# A nanobody against ribosomal protein eL31

The target is large ribosomal subunit protein eL31, from Boreoeutheria.

Target sequence: MAPAKKGGEKKKGRSAINEVVTREYTINIHKRIHGVGFKKHAPRALKEIRKFAMKEMGTPDVRIDTRLNKAVWAKGIRNVPYRIRVRLSRKRNEDEDSPNKLYTLVTYVPVTTFKNLQTVNVDEN

Starting nanobody, numbered sequentially along the chain: DVQLVESGGGLVQPGGSLRLSCAASGFTFSDYAMSWFRQAPGKEREFIGAISALGGLTYYADSEKGRFTISRDNSKNTLYLQMNSLRPEDTAVYYCAAKRYVISDSGYDVDYWGQGTLVTVSS

Modelled complex:
Amino acid sequence: MAPAKKGGEKKKGRSAINEVVTREYTINIHKRIHGVGFKKHAPRALKEIRKFAMKEMGTPDVRIDTRLNKAVWAKGIRNVPYRIRVRLSRKRNEDEDSPNKLYTLVTYVPVTTFKNLQTVNVDEN
Amino acid sequence: DVQLVESGGGLVQPGGSLRLSCAASGFTFSDYAMSWFRQAPGKEREFIGAISALGGLTYYADSEKGRFTISRDNSKNTLYLQMNSLRPEDTAVYYCAAKRYVISDSGYDVDYWGQGTLVTVSS
Repeated sequence: MAPAKKGGEKKKGRSAINEVVTREYTINIHKRIHGVGFKKHAPRALKEIRKFAMKEMGTPDVRIDTRLNKAVWAKGIRNVPYRIRVRLSRKRNEDEDSPNKLYTLVTYVPVTTFKNLQTVNVDEN
Repeated sequence: DVQLVESGGGLVQPGGSLRLSCAASGFTFSDYAMSWFRQAPGKEREFIGAISALGGLTYYADSEKGRFTISRDNSKNTLYLQMNSLRPEDTAVYYCAAKRYVISDSGYDVDYWGQGTLVTVSS
């Protein structure tokens, strides 16, 4: 579709608030769910990961990649990882019917150690 | 009881600098994306910039790029706006605004507004 939005693009296309960004983070799951008695830790961990992504990337639409979901559930509902390395990617929503122009995809980053891992920007296509 | 209280406004000469603060209370500050808006006399309210709830992302209106810096200190529940190289057209009432989680440049999508602080740039 060849939209005639030159004027609108000048007004809207200038906003950095719609910029795509990808960053990697280490999330301390244990601290975020510590003290939750018999409650279901894996669902709670995913809820906390989603909230973290919302707060870091500022989008209401957060999507958890299947591999991340599997990593959190890997040892059952009660045994979640202490820490998890994730990649948060702010992406444009290609669906014109979506109420949100942007979403955040949270993907799993497998690591062998968490030592000296910092929050970093990542080039992602 | 939610409050956003701006401070630091005043009279400044062209080319000068000014730092505004916005003290927040009554809500969990680190859950809220924060933004700055301004309204000059006779003009519509204008978006200046925004910062994510945890401070990792900042965004600026193109017109203010390079002169203004937004920061926040979640341990002090305070949002800041550092304004440099001020011009007479920067004269306006400056408002801070809070939106839970979501970064937005729309004044219609704001949960809480501050009362405003007047900045006057003139010789």

All structures and changes in binding described here are computed, not measured.

## The CDR3 loop

The first variant carries Ser104→Arg in the binder's CDR3, where the serine only grazes target Ile17. The bottom line on this swap is poorer predicted binding. The variant cannot be placed on the target with confidence, so the arginine's contacts are unknown; perhaps a long, charged side chain fits badly beside the hydrophobic isoleucine. The starting design remains the parent sequence, the one on which new swaps are made.

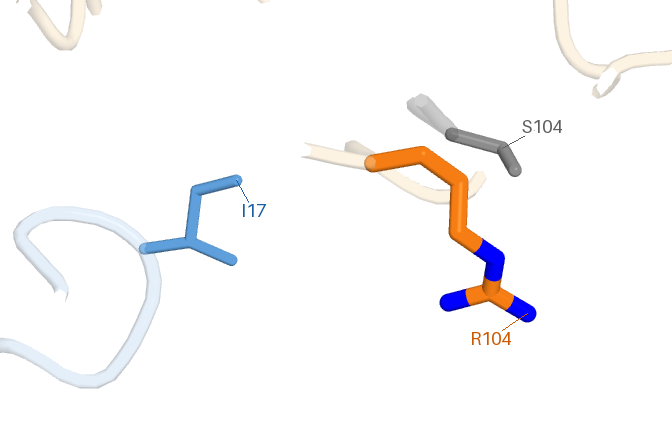
Ser104→Arg beside target Ile17, with the old side chain in gray, the new one in orange and the target in blue. The close-ups each come from a single predicted structure, whose polar contacts are dashed; the text goes by what most predictions agree on, which may be fewer bonds.

Tyr108→Ser removes an aromatic ring from a CDR3 position with no steady target contact. Were the binder to take on this swap, the expected result would be improved binding. The serine finds no lasting partner either, so the contacts do not explain the gain. Ser108 joins the parent sequence.

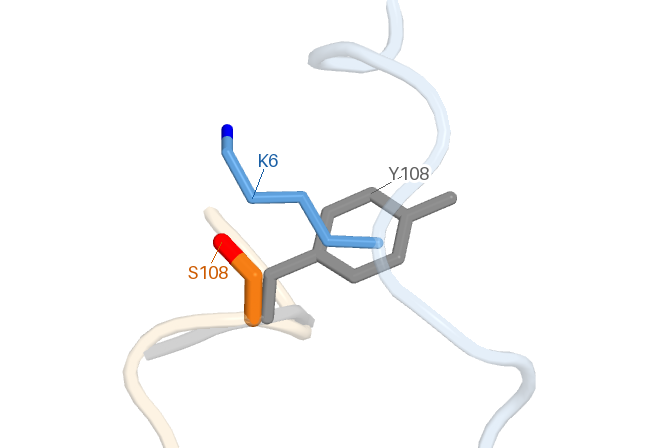
Tyr108→Ser with target Lys6, the old binder laid onto the new pose.

Tyr101→Leu replaces a CDR3 ring that rests against Lys51, Met54 and Lys55 on a target helix. Compared with the parent sequence, the variant is predicted to bind worse. Leucine still reaches target Met54 and Lys55 but misses Lys51, suggesting that it covers the helix less well. Tyr101 stays.

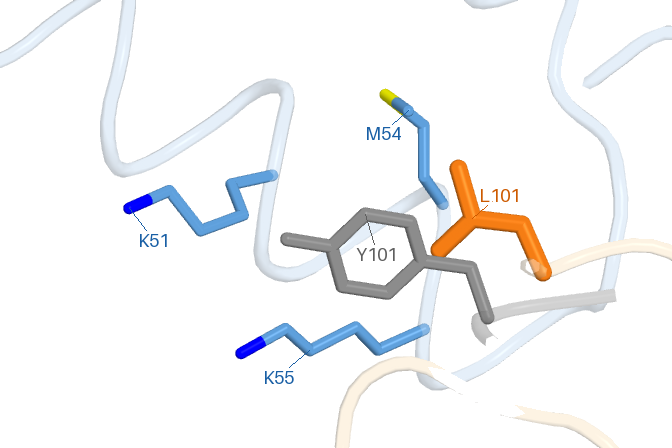
Tyr101→Leu with target Lys51, Met54 and Lys55.

## CDR2 and CDR3 across the target's helix and loops

Ser52→Tyr and Tyr59→Ile come together in CDR2. Ser52 brushes target Lys55 and Glu56, while Tyr59 lies against target Ala16, Ile17 and Arg90 and hydrogen-bonds to that arginine. Relative to the parent sequence, the pair makes the modelled interaction much weaker. No reliable pose emerges. Crowding at 52 and the loss of a ring and hydroxyl at 59 are both plausible causes, but this variant cannot separate them. Neither swap is kept.

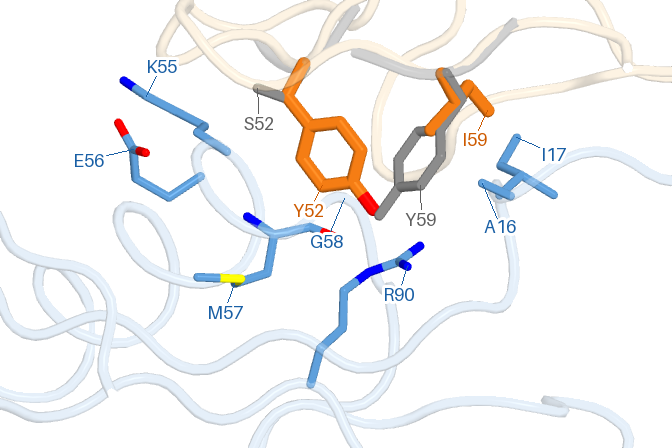
Ser52→Tyr and Tyr59→Ile laid onto the earlier pose, with target residues including Ala16, Ile17, Lys55, Glu56 and Arg90.

The next variant combines Leu54→Met in CDR2 with Val102→Arg in CDR3. Leu54 touches target Phe52, Lys55 and Glu56 and shares a backbone hydrogen bond with Lys55; Val102 sits against target Pro60. If both swaps were made, binding would be expected to improve. The methionine loses Phe52 but retains the other contacts. Arg102 keeps Pro60 and adds a hydrogen bond to target Asn100, while binder Tyr59 stops packing against Arg90. Arginine may suit this spot because its hydrocarbon stem can pack while its tip bonds, though either swap could account for the gain. Both enter the parent sequence.

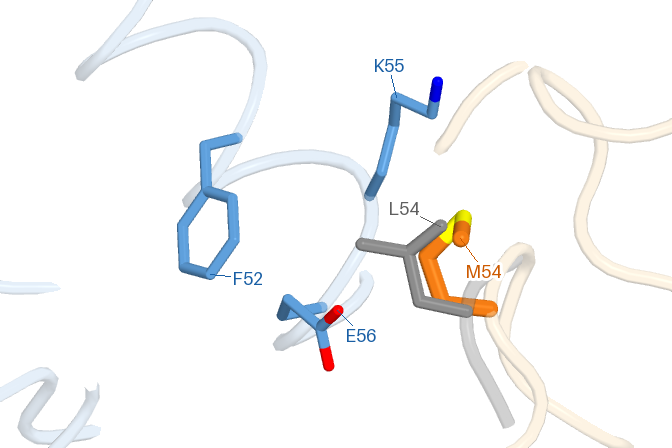
Leu54→Met with target Phe52, Lys55 and Glu56.

Arg102→Asp and Asp105→Ser reverse one CDR3 charge and remove another. The arginine engages target Pro60 and Asn100, and Asp105 leans on target Ile17. The verdict on this pair is far poorer predicted binding. There is no trustworthy pose to inspect. Aspartate is probably too short to do the arginine's work, but the swap at 105 may also contribute. Both are dropped.

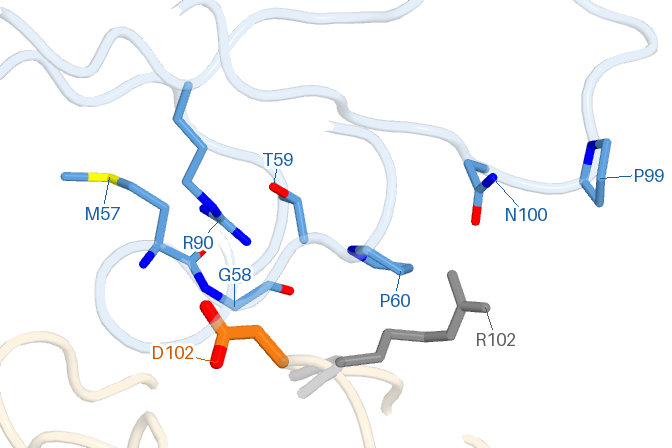
Arg102→Asp laid onto the earlier pose, with target residues including Pro60, Pro99 and Asn100.

## CDR3 on and off the target surface

Gly107→Glu adds an acidic side chain where the binder has no steady contact with the target. Were the binder to adopt it, the result would be better computed binding. Glutamate makes no consistent contact either, leaving the gain unexplained; a less flexible loop or a distant attraction to this basic target is conceivable. Glu107 is carried forward.

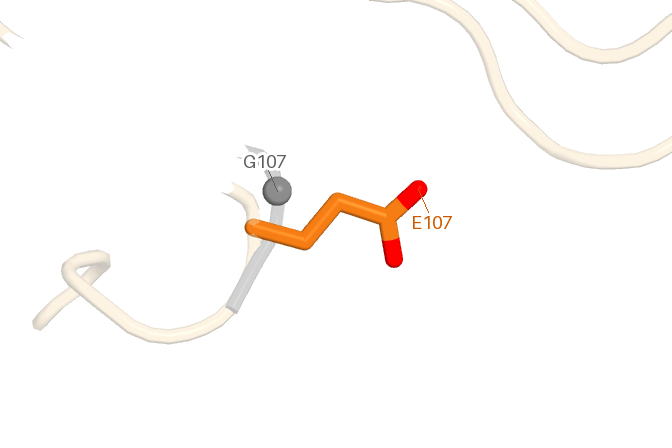
Gly107→Glu, with no target residue close enough to draw.

Tyr101→Phe removes just the hydroxyl from a ring that now rests on target Met54 and Lys55. Set against the parent sequence, this variant is predicted to bind far worse. Its position on the target is uncertain. The hydroxyl seems to matter, although the tyrosine shows no hydrogen bond to the target that would explain why. The swap is discarded.

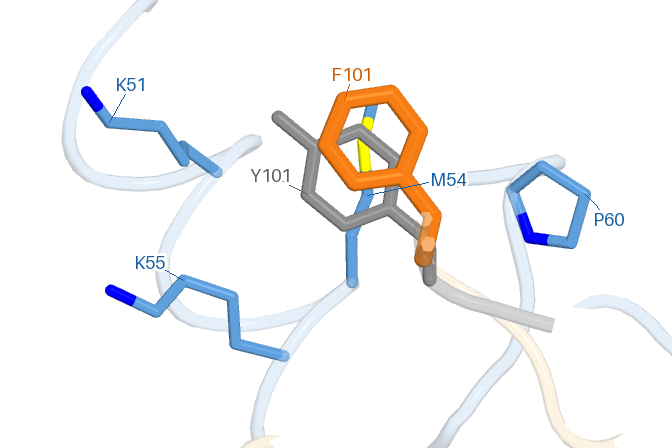
Tyr101→Phe laid onto the earlier pose, with target Lys51, Met54, Lys55 and Pro60.

Tyr101→Leu is now made in the updated parent sequence, replacing the same ring against target Met54 and Lys55. Relative to that parent, the swap weakens the predicted interaction. Leucine touches both residues, so the missing Lys51 contact seen earlier cannot be the whole explanation. Nor do the contacts reveal why leucine costs less than phenylalanine. Tyr101 is retained.

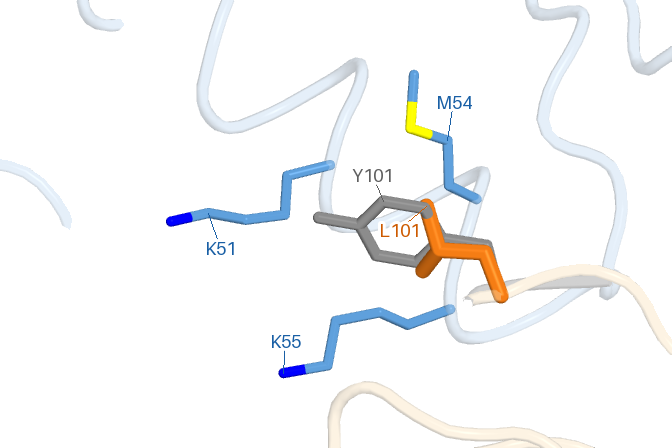
Tyr101→Leu beside target Lys51, Met54 and Lys55.

## The two ends of CDR2

Ser52→Glu lengthens and charges a binder side chain that lightly touches target Lys55 and Glu56. If this swap were made, binding would be expected to suffer badly. The variant has no dependable pose. Glutamate could in principle pair with the lysine, but it could also repel Glu56. Limited room is an inference that fits both this result and the earlier pair containing Tyr52. The serine stays.

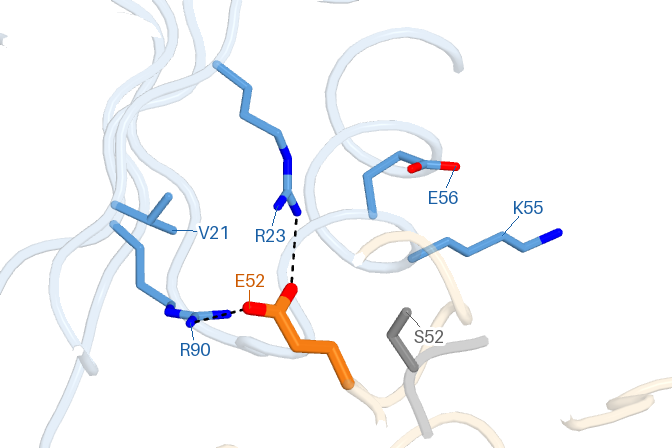
Ser52→Glu with target Val21, Arg23, Lys55, Glu56 and Arg90.

Tyr59→Arg replaces the binder residue that covers target Ala16 and Ile17 and hydrogen-bonds to Arg90. The bottom line is much poorer predicted binding. New contacts cannot be assigned with confidence, but the swap likely gives up flat aromatic packing and brings a positive charge near Arg90. The parent sequence keeps Tyr59.

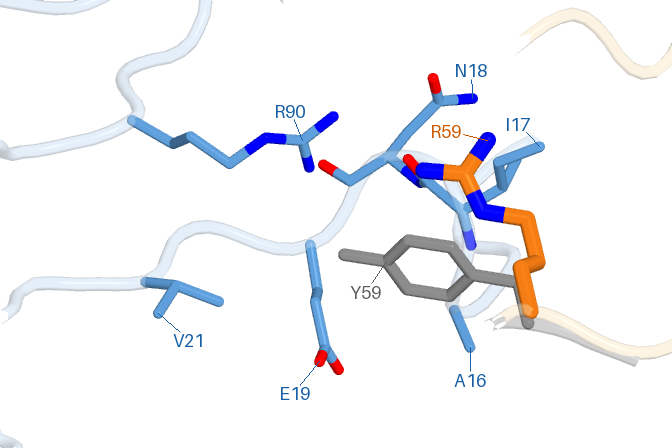
Tyr59→Arg laid onto the earlier pose, with target residues including Ala16, Ile17 and Arg90.

## Around target Ile17, Lys55 and Pro60

Asp105→Gly and Asp109→Pro remove two acidic side chains from CDR3. Asp105 touches target Ile17, whereas Asp109 has no regular partner on the target. Were the binder to take on both, the modelled result would be a large loss of binding. No convincing pose is found. Glycine loosens a backbone and proline restricts it, so either might distort the loop, and the lost charges could matter too. Neither is carried forward.

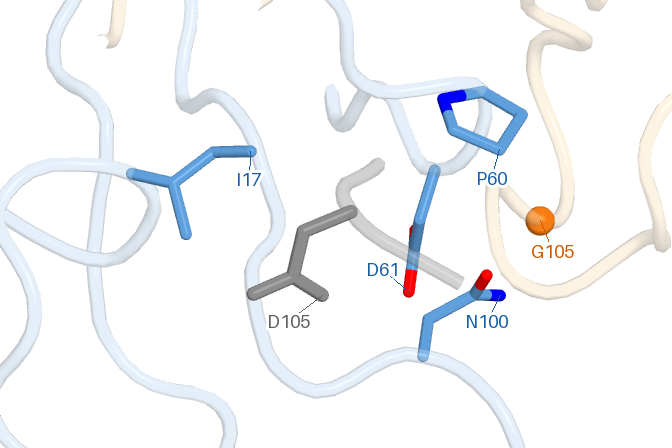
Asp105→Gly laid onto the earlier pose, with target Ile17, Pro60, Asp61 and Asn100.

Met54→Ile is paired with Arg102→Asp. The binder's methionine contacts target Lys55 and Glu56, with a backbone hydrogen bond to Lys55, and its arginine meets target Pro60 and Asn100. Compared with the parent sequence, predicted binding is far worse. The pose shifts: Ile54 touches target Phe52, Lys55 and Glu56 but lacks the backbone bond, Asp102 merely skims target Gly58, and binder Leu57 picks up target Arg23. The lost interactions apparently outweigh the new packing, though each swap's share is unknown. Both are set aside.

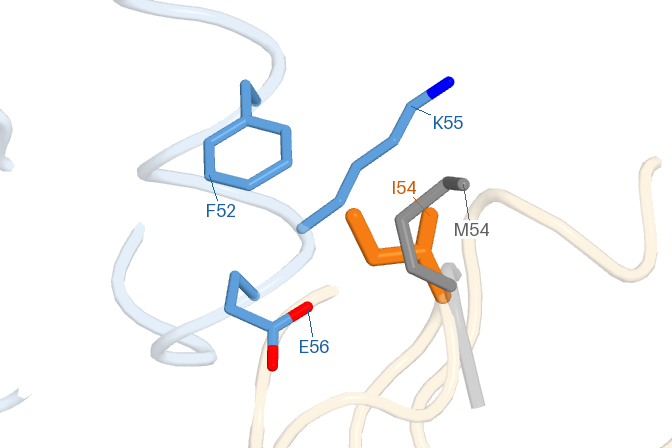
Met54→Ile with target Phe52, Lys55 and Glu56.

Arg102→Ile changes only the binder residue that lies on target Pro60 and hydrogen-bonds to Asn100. Relative to the parent sequence, it makes the computed interaction weaker. Isoleucine preserves the Pro60 contact but cannot supply the bond. Since this swap comes alone, it suggests that arginine's reach and charged tip add something beyond hydrophobic packing. Arg102 remains.

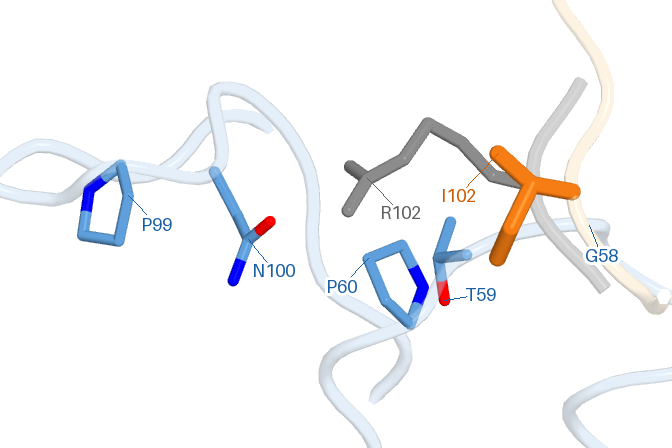
Arg102→Ile with target Gly58, Thr59, Pro60, Pro99 and Asn100.

Met54→Glu and Tyr59→Leu both alter CDR2, where the methionine meets target Lys55 and Glu56 and the tyrosine engages target Ala16, Ile17 and Arg90. If these swaps were made, predicted binding would be severely compromised. The variant cannot be positioned reliably. Glutamate may repel Glu56, and leucine has no hydroxyl to offer Arg90, so either could be responsible. The parent sequence is unchanged.

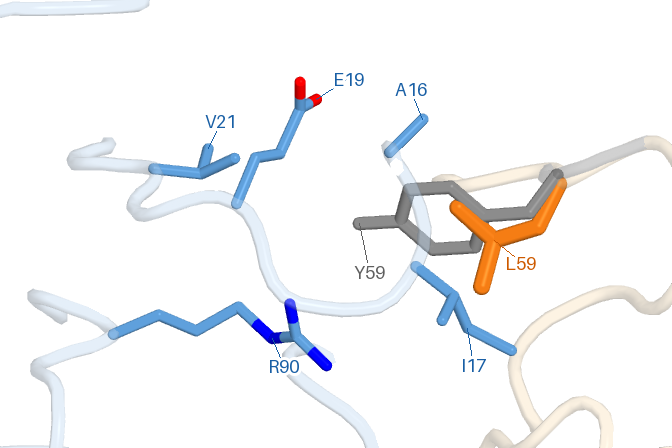
Tyr59→Leu laid onto the earlier pose, with target Ala16, Ile17, Glu19, Val21 and Arg90.

## The whole interface

The best design carries Leu54→Met, Val102→Arg, Gly107→Glu and Tyr108→Ser. It is predicted to bind far better than the starting nanobody, and its interface is modelled with moderate confidence.

Final sequence: DVQLVESGGGLVQPGGSLRLSCAASGFTFSDYAMSWFRQAPGKEREFIGAISAMGGLTYYADSEKGRFTISRDNSKNTLYLQMNSLRPEDTAVYYCAAKRYRISDSESDVDYWGQGTLVTVSS

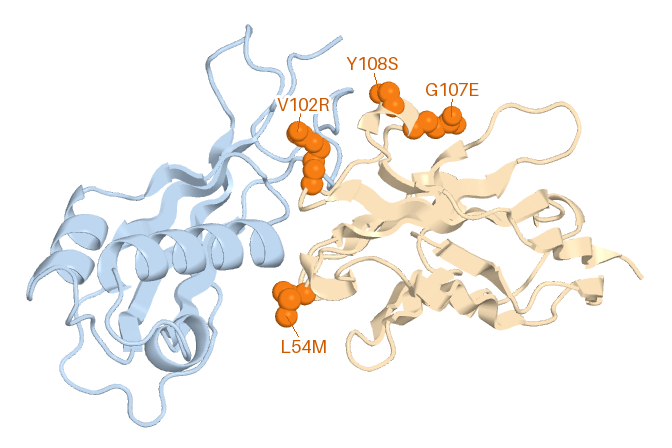
The final complex, with the target in pale blue, the binder in pale orange and the side chains that differ from the start as orange spheres.

The predictions favor a binder that surrounds target Lys55, using a salt bridge from Asp31, packing from Ala53 and Tyr101, and a backbone hydrogen bond from position 54. Methionine serves at 54, though its own contribution is never isolated. Binder Gly56, Leu57 and Ile103 add contacts with target Arg23, Met57 and Gly58 respectively, but no alternatives are tested there.

The clearest predicted preferences are tyrosine at 101 against the helix, tyrosine at 59 to pack and hydrogen-bond, a small serine at 52, and arginine at 102 to span target Pro60 and Asn100. Glu107 and Ser108 are favored without steady target contacts. The predictions argue against leucine or phenylalanine at 101, glutamate at 52, arginine at 59 or 104, and isoleucine at 102. On the less direct evidence of paired swaps, they also discourage acidic residues at 54 or 102 and the replacement of Asp105.